# A nanobody against an anti-sigma factor antagonist

The binder covered a largely helical surface of an anti-sigma factor antagonist from Gemmatimonadota, where hydrophobic side chains lay among serines and positively charged arginines. All structures and effects on binding here were computed, and none was tested by experiment.

Target sequence (possibly one domain of the protein): MNVETSVSGTTAVATVSGRVDSANAKDFDQALRAIIDQGVSGLVVDCSGLKYMSSAGLRVLLIAIRKTNAAGGGLALCRVPEHIREVLEVSGFVRLTKVFDTPEDAQASFSG

Starting nanobody: EVQLVESGGGLVQAGGSLRLSCVASGITDDDGLLAWYRQPPGNERDWVATIYGDLKAYADSVKGRFTVSRDNAKNTLYLQMNSLEPEDTATYYCWDIFNEIWGQGTLVTVSS

Backbone model:
Amino acid sequence: MNVETSVSGTTAVATVSGRVDSANAKDFDQALRAIIDQGVSGLVVDCSGLKYMSSAGLRVLLIAIRKTNAAGGGLALCRVPEHIREVLEVSGFVRLTKVFDTPEDAQASFSG
Amino acid sequence: EVQLVESGGGLVQAGGSLRLSCVASGITDDDGLLAWYRQPPGNERDWVATIYGDLKAYADSVKGRFTVSRDNAKNTLYLQMNSLEPEDTATYYCWDIFNEIWGQGTLVTVSS
Repeated sequence: MNVETSVSGTTAVATVSGRVDSANAKDFDQALRAIIDQGVSGLVVDCSGLKYMSSAGLRVLLIAIRKTNAAGGGLALCRVPEHIREVLEVSGFVRLTKVFDTPEDAQASFSG
Repeated sequence: EVQLVESGGGLVQAGGSLRLSCVASGITDDDGLLAWYRQPPGNERDWVATIYGDLKAYADSVKGRFTVSRDNAKNTLYLQMNSLEPEDTATYYCWDIFNEIWGQGTLVTVSS
């Protein structure tokens, strides 16, 4: 599992690749927290390279949603692969956050 | 082993209110991802609402009328249903998404 970050102002794009499971969920959590702790209030999680996400990975995303909300911004997903999106839709998780087709649309959602 | 038991269903006239409860027994997690679903007669289960901590989401058909809440001390998930319509007639289920456990359901019938 790898997270590449691009920060622009108070908005960041975290591009997640590989598999997120219970063995590396803590590393995923630490990566997102580090971005938010830099003063980022709008966080885009780009899922284009994501192969798998367990419930442990979903929990990390929920924690990040709450942290970014508390910072006055929010979290958005983009480029979610179909097999992962199906899991998010069935659980209603997709309704707890915003999902976009492109990172550009997701970033634009944080512009007032 | 976690078990979920719904209660509070019954017969109510259109415009009325009901409060559903879902009690979890066994070891549960304070940060669980919990949902209400409903199955109208002869139809598939439909998502109604999801709660994770202070994050809540609702299906468009119930938004403004239903409120989901949780009492962690009692391990109880609630669904407050107001302004009920005949279309809300269904068996209502709670679902613990992380543990992948469904309750047995409680029937709600809304008469015109």

Numbering is sequential along each chain and follows no antibody scheme. One stretch of the target site ran from Ser55 to Asn69, and another from Val90 to Leu96, with Gly92 in a loop. Every mutation was made in the binder, on the best design so far, called the baseline.

## Design 1

Gly53Leu and Ala57Gly changed CDR2, where Gly53 had no lasting target contact and Ala57 rested against the target's Arg95 and Leu96. The sequence containing both was predicted to bind much more tightly and became the baseline.

Leu53 reached the target's Arg66, while Gly57 only grazed Arg95 and Leu96. The binder's Tyr58 gained a backbone hydrogen bond to Arg95, although its Trp95 and Ile97 lost their packing against target Val90 and Ser91. Leucine may have added useful nonpolar contact, or glycine may have let the backbone approach; their contributions were not separated.

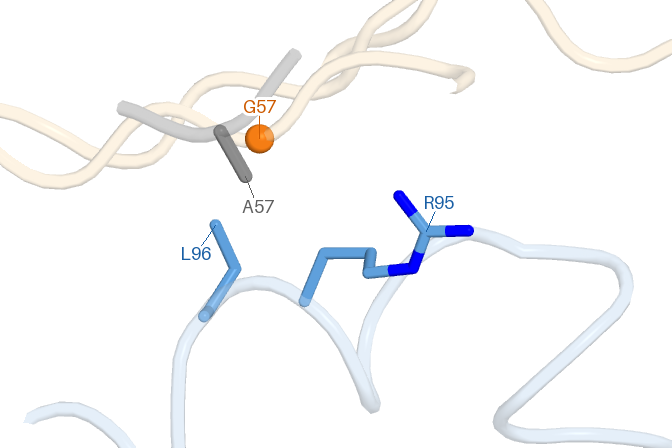
Ala57Gly beside target Arg95 and Leu96, with the old side chain in gray, the new one in orange and target residues in blue. Only one of the repeated predictions is pictured each time, with dashes for its possible hydrogen bonds; some don't hold up in repeat predictions, and the text doesn't count them.

## Design 2

Lys56Met in CDR2 accompanied Trp95Tyr, Ile97Ser and Phe98Glu in CDR3. Lys56 had brushed the target's Arg95 and Leu96, Trp95 had no persistent contact, Ile97 grazed target Ser91, and Phe98 lay against target Ser55 and Arg59. The variant's predicted affinity came out far behind the baseline, which was kept.

Ser97 hydrogen-bonded to the Ser91 backbone, but Glu98 hardly reached Arg59 despite its opposite charge. Met56 skimmed Leu96 and Tyr95 stayed unengaged. In CDR1, Asp29 and Asp31 lost their bonds to Arg59, and Leu33 left target Leu62. Removing the ring at 98 may have loosened this side of the interface.

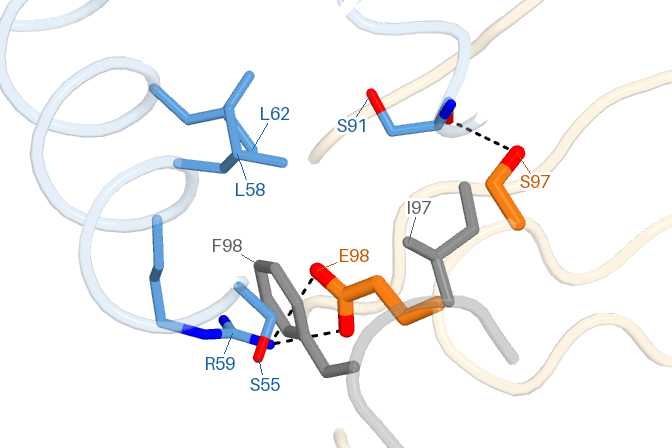
Phe98Glu and Ile97Ser with target Ser55, Leu58, Arg59, Leu62 and Ser91.

## Design 3

Tyr52Val, Asp54Asn, Lys56Met and Phe98Met were combined. Tyr52 had covered the target's Leu62 and Arg66, Asp54 formed a salt bridge with Arg66, and Lys56 and Phe98 sat as before. The expected effect on affinity was strongly detrimental, and the baseline stayed.

The complex could not be modeled reliably, leaving the new contacts unknown. Losing both aromatic rings and an acidic partner for Arg66 was a plausible cause.

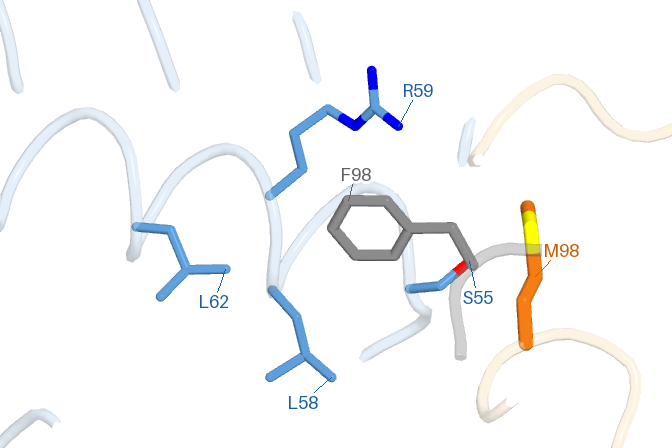
Phe98Met with target Ser55, Leu58, Arg59 and Leu62.

## Design 4

Lys56Arg altered a residue at the fringe of target Arg95 and Leu96, and Phe98Asn replaced the ring against target Ser55 and Arg59. With these introduced, predicted affinity fell sharply, and neither was kept.

No dependable binding arrangement emerged. Arginine preserved the charge at 56, so suspicion fell more on the small, polar asparagine, though it was not tested alone.

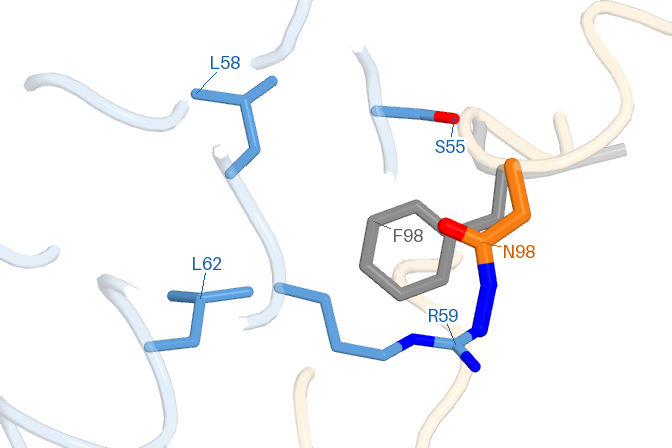
Phe98Asn with target Ser55, Leu58, Arg59 and Leu62.

## Design 5

Ile97Tyr enlarged a CDR3 residue that only grazed the target's Ser91. The sequence containing it was predicted to bind more loosely and was set aside.

Tyr97 did settle against Ser91. However, the binder's Trp47 lost contact with target Gly92, Thr50 lost its hydrogen bond to the Ser91 backbone, and Tyr58 lost its backbone bond to target Arg95. The bulkier ring probably nudged the binder away from this stretch.

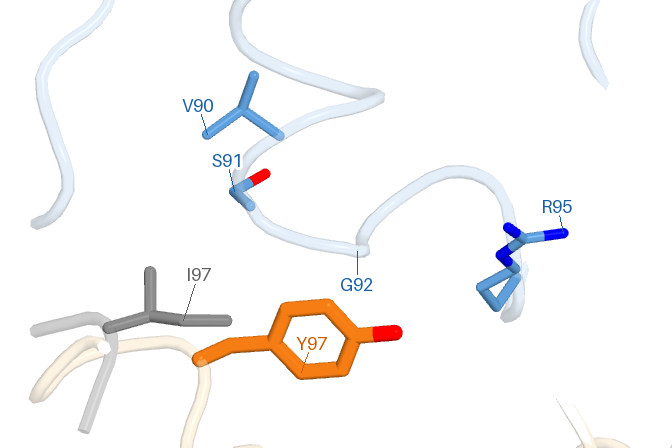
Ile97Tyr with target Val90, Ser91, Gly92 and Arg95.

## Design 6

Leu33Glu, Leu55Asn, Gly57Val and Phe98Lys spanned all three CDRs. On the target, Leu33 had contacted Leu62, Leu55 lay against Ile65 and Arg66, Gly57 skimmed Arg95 and Leu96, and Phe98 met Ser55 and Arg59. The variant's computed affinity came out far behind the baseline, and it was dropped.

Its placement on the target was uncertain. Polar or charged groups in place of hydrophobic ones would be costly to bury, and Lys98 may also have been repelled by Arg59.

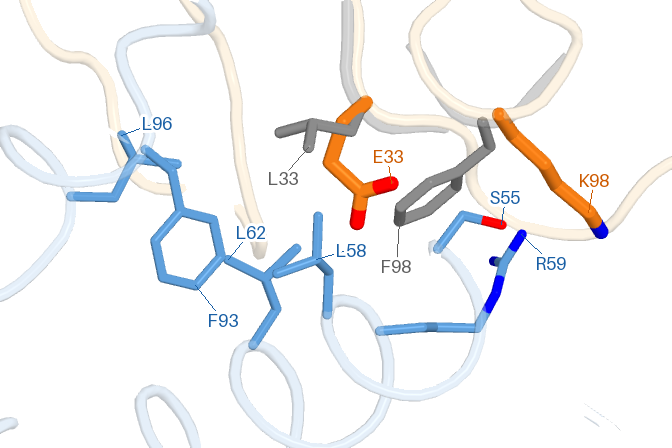
Leu33Glu and Phe98Lys, laid onto the earlier design's pose, with target Ser55, Leu58, Arg59, Leu62, Phe93 and Leu96.

## Design 7

Tyr52Arg replaced the CDR2 ring that spanned the target's Leu62 and Arg66. Its predicted effect on affinity was severely detrimental, so Tyr52 was retained.

The model gave no trustworthy complex, and here a single mutation was responsible. Arginine probably made a poor cover for Leu62 while bringing positive charge close to Arg66.

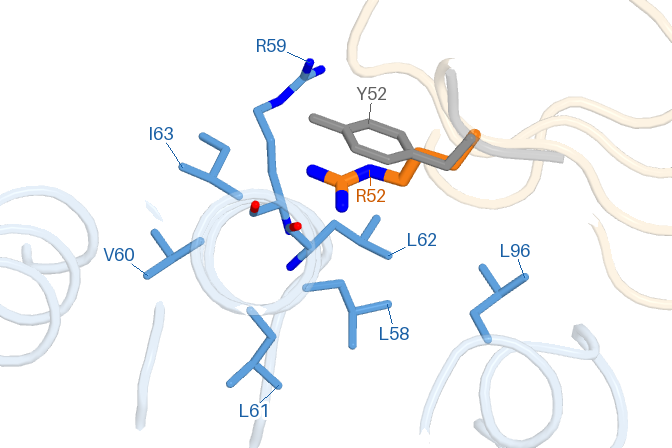
Tyr52Arg, laid onto the earlier design's pose, with target Leu58, Arg59, Val60, Leu61, Leu62, Ile63 and Leu96.

## Design 8

Leu33Phe changed a CDR1 residue that rested on the target's Leu62. With it introduced, predicted affinity rose, and this design became the baseline.

Phe33 kept Leu62 and also reached target Ser91, Phe93 and Leu96. The binder's Leu55 gained Leu96, and its Trp95 and Ile97 regained Val90 and Ser91. Asp31 lost its backbone hydrogen bond to target Arg59, and Phe98 left target Ser55. The larger ring appeared to fill a hydrophobic space between the two stretches of the site that leucine had only partly occupied.

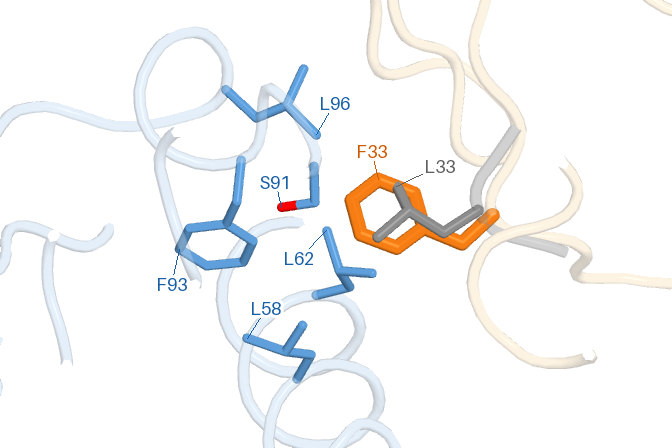
Leu33Phe with target Leu58, Leu62, Ser91, Phe93 and Leu96.

## Design 9

Thr50Ser, Asp54Gln, Gly57Leu and Trp95Gln came together. Thr50 had hydrogen-bonded to the target's Ser91 backbone and touched Gly92, while Asp54 paired with Arg66. Gly57 skimmed target Arg95 and Leu96, and the binder's Trp95 leaned on Val90. The resulting sequence was predicted to bind far more loosely and was discarded.

No convincing complex was obtained. Serine preserved a hydroxyl, but the lost charge, the lost tryptophan surface or crowding at 57 could each have contributed.

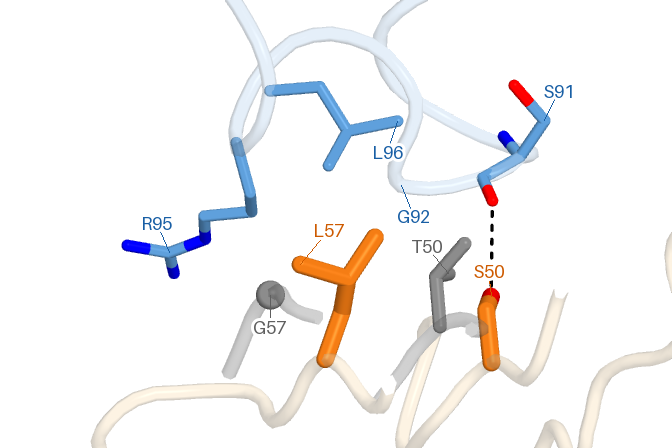
Thr50Ser and Gly57Leu with target Ser91, Gly92, Arg95 and Leu96.

## Design 10

Asp54Ile and Lys56Trp replaced the salt-bridge partner of target Arg66 and a lysine in slight contact with target Arg95 and Leu96. The variant's expected affinity came out far behind the baseline, which remained in place.

The binder could not be positioned with confidence. Isoleucine could not pair with Arg66's charge, and tryptophan may have been too bulky at 56.

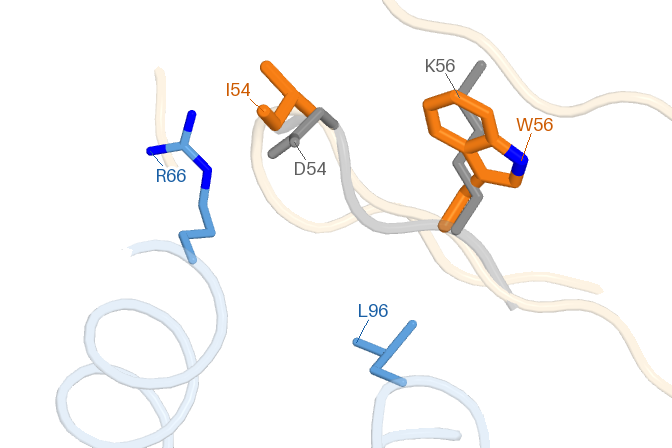
Lys56Trp and Asp54Ile, laid onto the earlier design's pose, with target Arg66 and Leu96.

## Design 11

Asp54Ala and Leu55Phe changed neighbors in CDR2. Asp54 had paired with the target's Arg66, and Leu55 nestled among target Ile65, Arg66 and Leu96. The modeled effect on affinity was strongly detrimental, and both were rejected.

The binding geometry was unresolved. Alanine removed the acid, and phenylalanine may have overfilled the space leucine occupied, but either could have dominated.

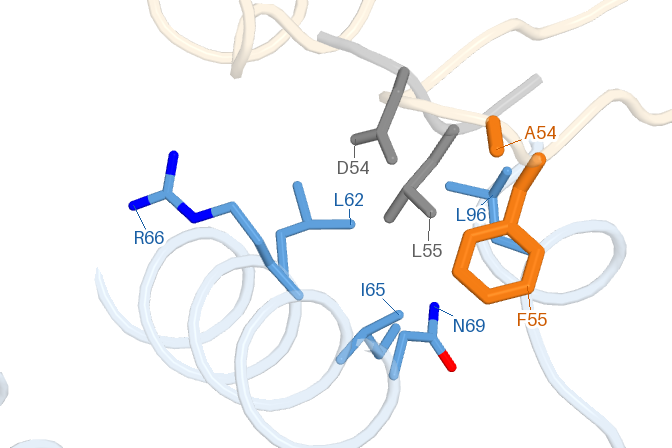
Leu55Phe and Asp54Ala with target Leu62, Ile65, Arg66, Asn69 and Leu96.

## Design 12

Asp29Ser, Asp54Glu, Lys56Ile and Glu100Asn were combined. Asp29 and Asp54 had formed salt bridges with target Arg59 and Arg66, respectively. Lys56 brushed target Arg95 and Leu96, and Glu100 in CDR3 had no stable contact. With these introduced, predicted affinity rose, and all four entered the baseline.

Glu54 kept the salt bridge and also lay along Arg66. Ile56 grazed Leu96, Ser29 and Asn100 made no lasting contact, and Phe98 regained target Ser55. The Asp29 bridge was thus dispensable in this combination. Removing a positive charge near Arg95 may have helped, but no mutation could be credited individually.

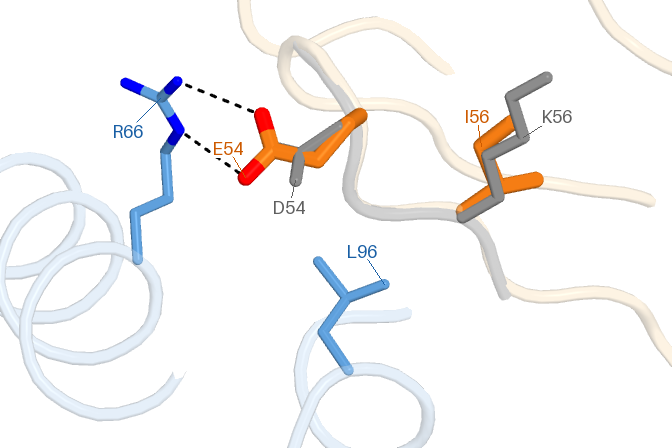
Asp54Glu and Lys56Ile with target Arg66 and Leu96.

## Design 13

Phe33Ser replaced the ring contacting the target's Leu62, Ser91, Phe93 and Leu96. The sequence containing it was predicted to bind much more loosely, so Phe33 stayed.

No reliable bound structure was found. A small, polar serine presumably left the hydrophobic patch unfilled, consistent with phenylalanine's earlier advantage over leucine.

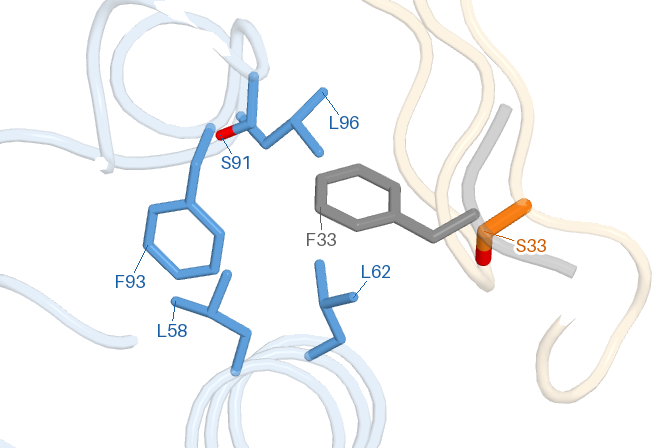
Phe33Ser, laid onto the earlier design's pose, with target Leu58, Leu62, Ser91, Phe93 and Leu96.

## Design 14

Tyr52Leu, Glu54Leu, Ile97Phe and Phe98Tyr altered CDR2 and CDR3. On the target, Tyr52 had covered Leu62 and Arg66, Glu54 paired with Arg66, Ile97 met Ser91, and Phe98 lay across Ser55, Arg59 and Leu62. The variant's predicted affinity came out far behind the baseline, and nothing was carried forward.

The model left its contacts undetermined. Losing both the ring and the acid beside Arg66 could explain the result, as could added bulk in CDR3, so tyrosine at 98 could not be judged alone.

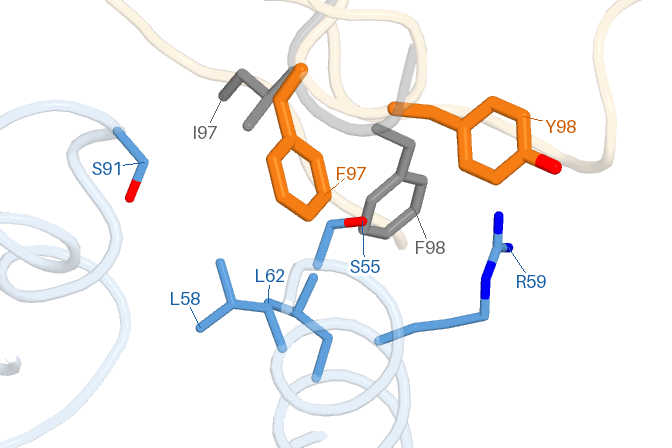
Phe98Tyr and Ile97Phe, laid onto the earlier design's pose, with target Ser55, Leu58, Arg59, Leu62 and Ser91.

## Design 15

Phe33Leu, Ile56Lys and Gly57Ala restored starting residues, alongside Leu53Tyr. Phe33 had touched target Leu62, Ser91, Phe93 and Leu96, and Leu53 rested on Arg66. Ile56 skimmed Leu96, and Gly57 skimmed both it and Arg95. The expected effect on affinity was detrimental, and the baseline was unchanged.

Leu33 reached only Leu62. Tyr53 kept Arg66, Lys56 grazed Leu96, and Ala57 pressed against Arg95 and Leu96. The binder's Thr50 lost target Gly92, its Leu55 lost Leu96, and its Lys63 came near the like-charged Arg95. Reversing Leu33Phe probably accounted for part of the decline.

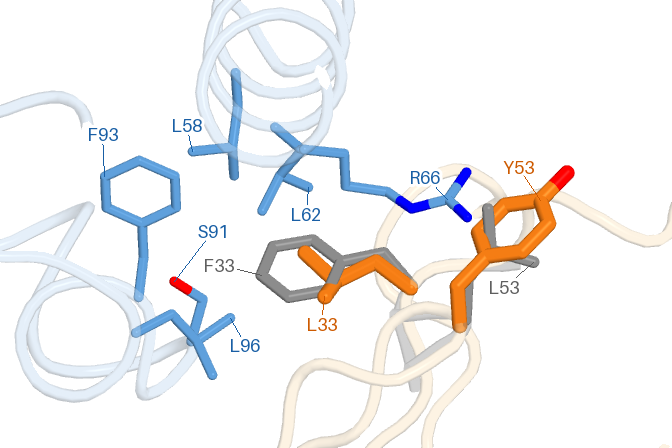
Phe33Leu and Leu53Tyr with target Leu58, Leu62, Arg66, Ser91, Phe93 and Leu96.

## Design 16

Ile97Tyr was tried on the current baseline, where Ile97 sat against the target's Ser91. With it introduced, predicted affinity fell, and isoleucine was kept.

Tyr97 touched target Ser55, Leu58 and Ser91, and Phe33 gained Leu58, but Phe98 lost Leu62. As in design 5, tyrosine seemed to make its contacts at the expense of existing ones, although different ones suffered here.

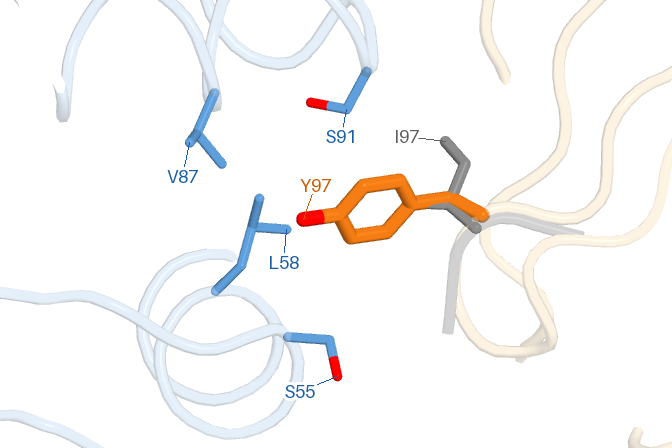
Ile97Tyr with target Ser55, Leu58, Val87 and Ser91.

## Design 17

Glu54Asp shortened the acid paired with target Arg66, and Ala59Gln enlarged a CDR2 residue that just reached target Arg95. The sequence containing both was predicted to bind about as tightly as the baseline, which was retained.

Asp54 preserved the salt bridge without glutamate's extra packing, and Gln59 remained marginal to Arg95. Unless the mutations offset each other, charge mattered more than length at 54, suggesting that design 12 owed little to Asp54Glu.

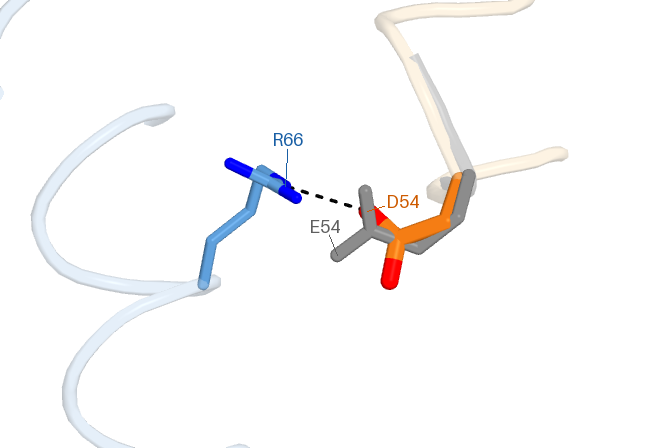
Glu54Asp with target Arg66.

## Design 18

Glu54His replaced the acid that lay along the target's Arg66 and formed a salt bridge with it. The variant's computed affinity came out behind the baseline, and it was not adopted.

His54 made no sustained contact, and the neighboring Leu55 also lost Arg66. This single mutation supported the inference that a negative charge helped hold CDR2 against that arginine.

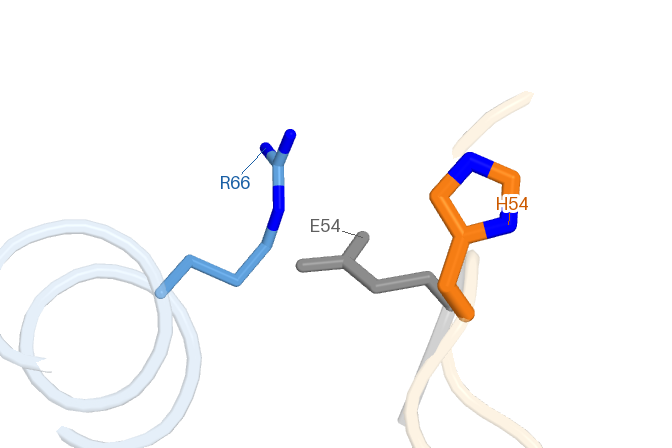
Glu54His with target Arg66.

## What the predictions favor

Design 12 was the best overall, with a confidently modeled interface and much higher predicted affinity than the start. It carried Asp29Ser, Leu33Phe, Gly53Leu, Asp54Glu, Lys56Ile, Ala57Gly and Glu100Asn.

Final nanobody: EVQLVESGGGLVQAGGSLRLSCVASGITSDDGFLAWYRQPPGNERDWVATIYLELIGYADSVKGRFTVSRDNAKNTLYLQMNSLEPEDTATYYCWDIFNNIWGQGTLVTVSS

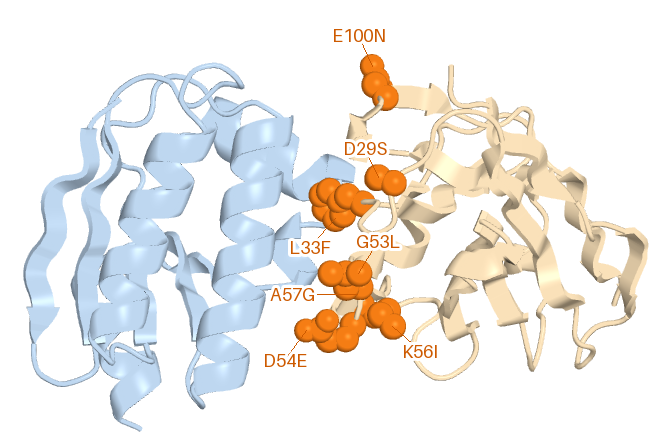
The whole final complex, with the target in pale blue, the binder in pale orange and side chains that differ from the start as orange spheres.

The predictions favored a large hydrophobic side chain at binder position 33, best phenylalanine among those tried, against target Leu62, Phe93 and Leu96. Around target Arg66, they favored Tyr52 and either acid at 54, flanked by Leu53 and Leu55. Glycine at 57 was favored only together with Leu53. In CDR3, isoleucine suited position 97 better than tyrosine, and every design replacing Phe98 fared poorly, though always with other mutations present.

Other contacts in the final model were never tested individually. The binder's Tyr37 and Thr50 hydrogen-bonded to the backbones of target Val90 and Ser91, with its Trp95 against the same pair. Trp47 covered target Gly92 and Arg95, and Tyr58 made a backbone hydrogen bond to Arg95. Asp31 and Asp60 formed salt bridges with target Arg59 and Arg95.

Overall, the predictions favored filling the hydrophobic center and meeting the surrounding arginines with acids and nonpolar surfaces. They argued against a small polar residue at 33, a positive charge at 52, loss of the acid at 54 and a bulky ring at 97.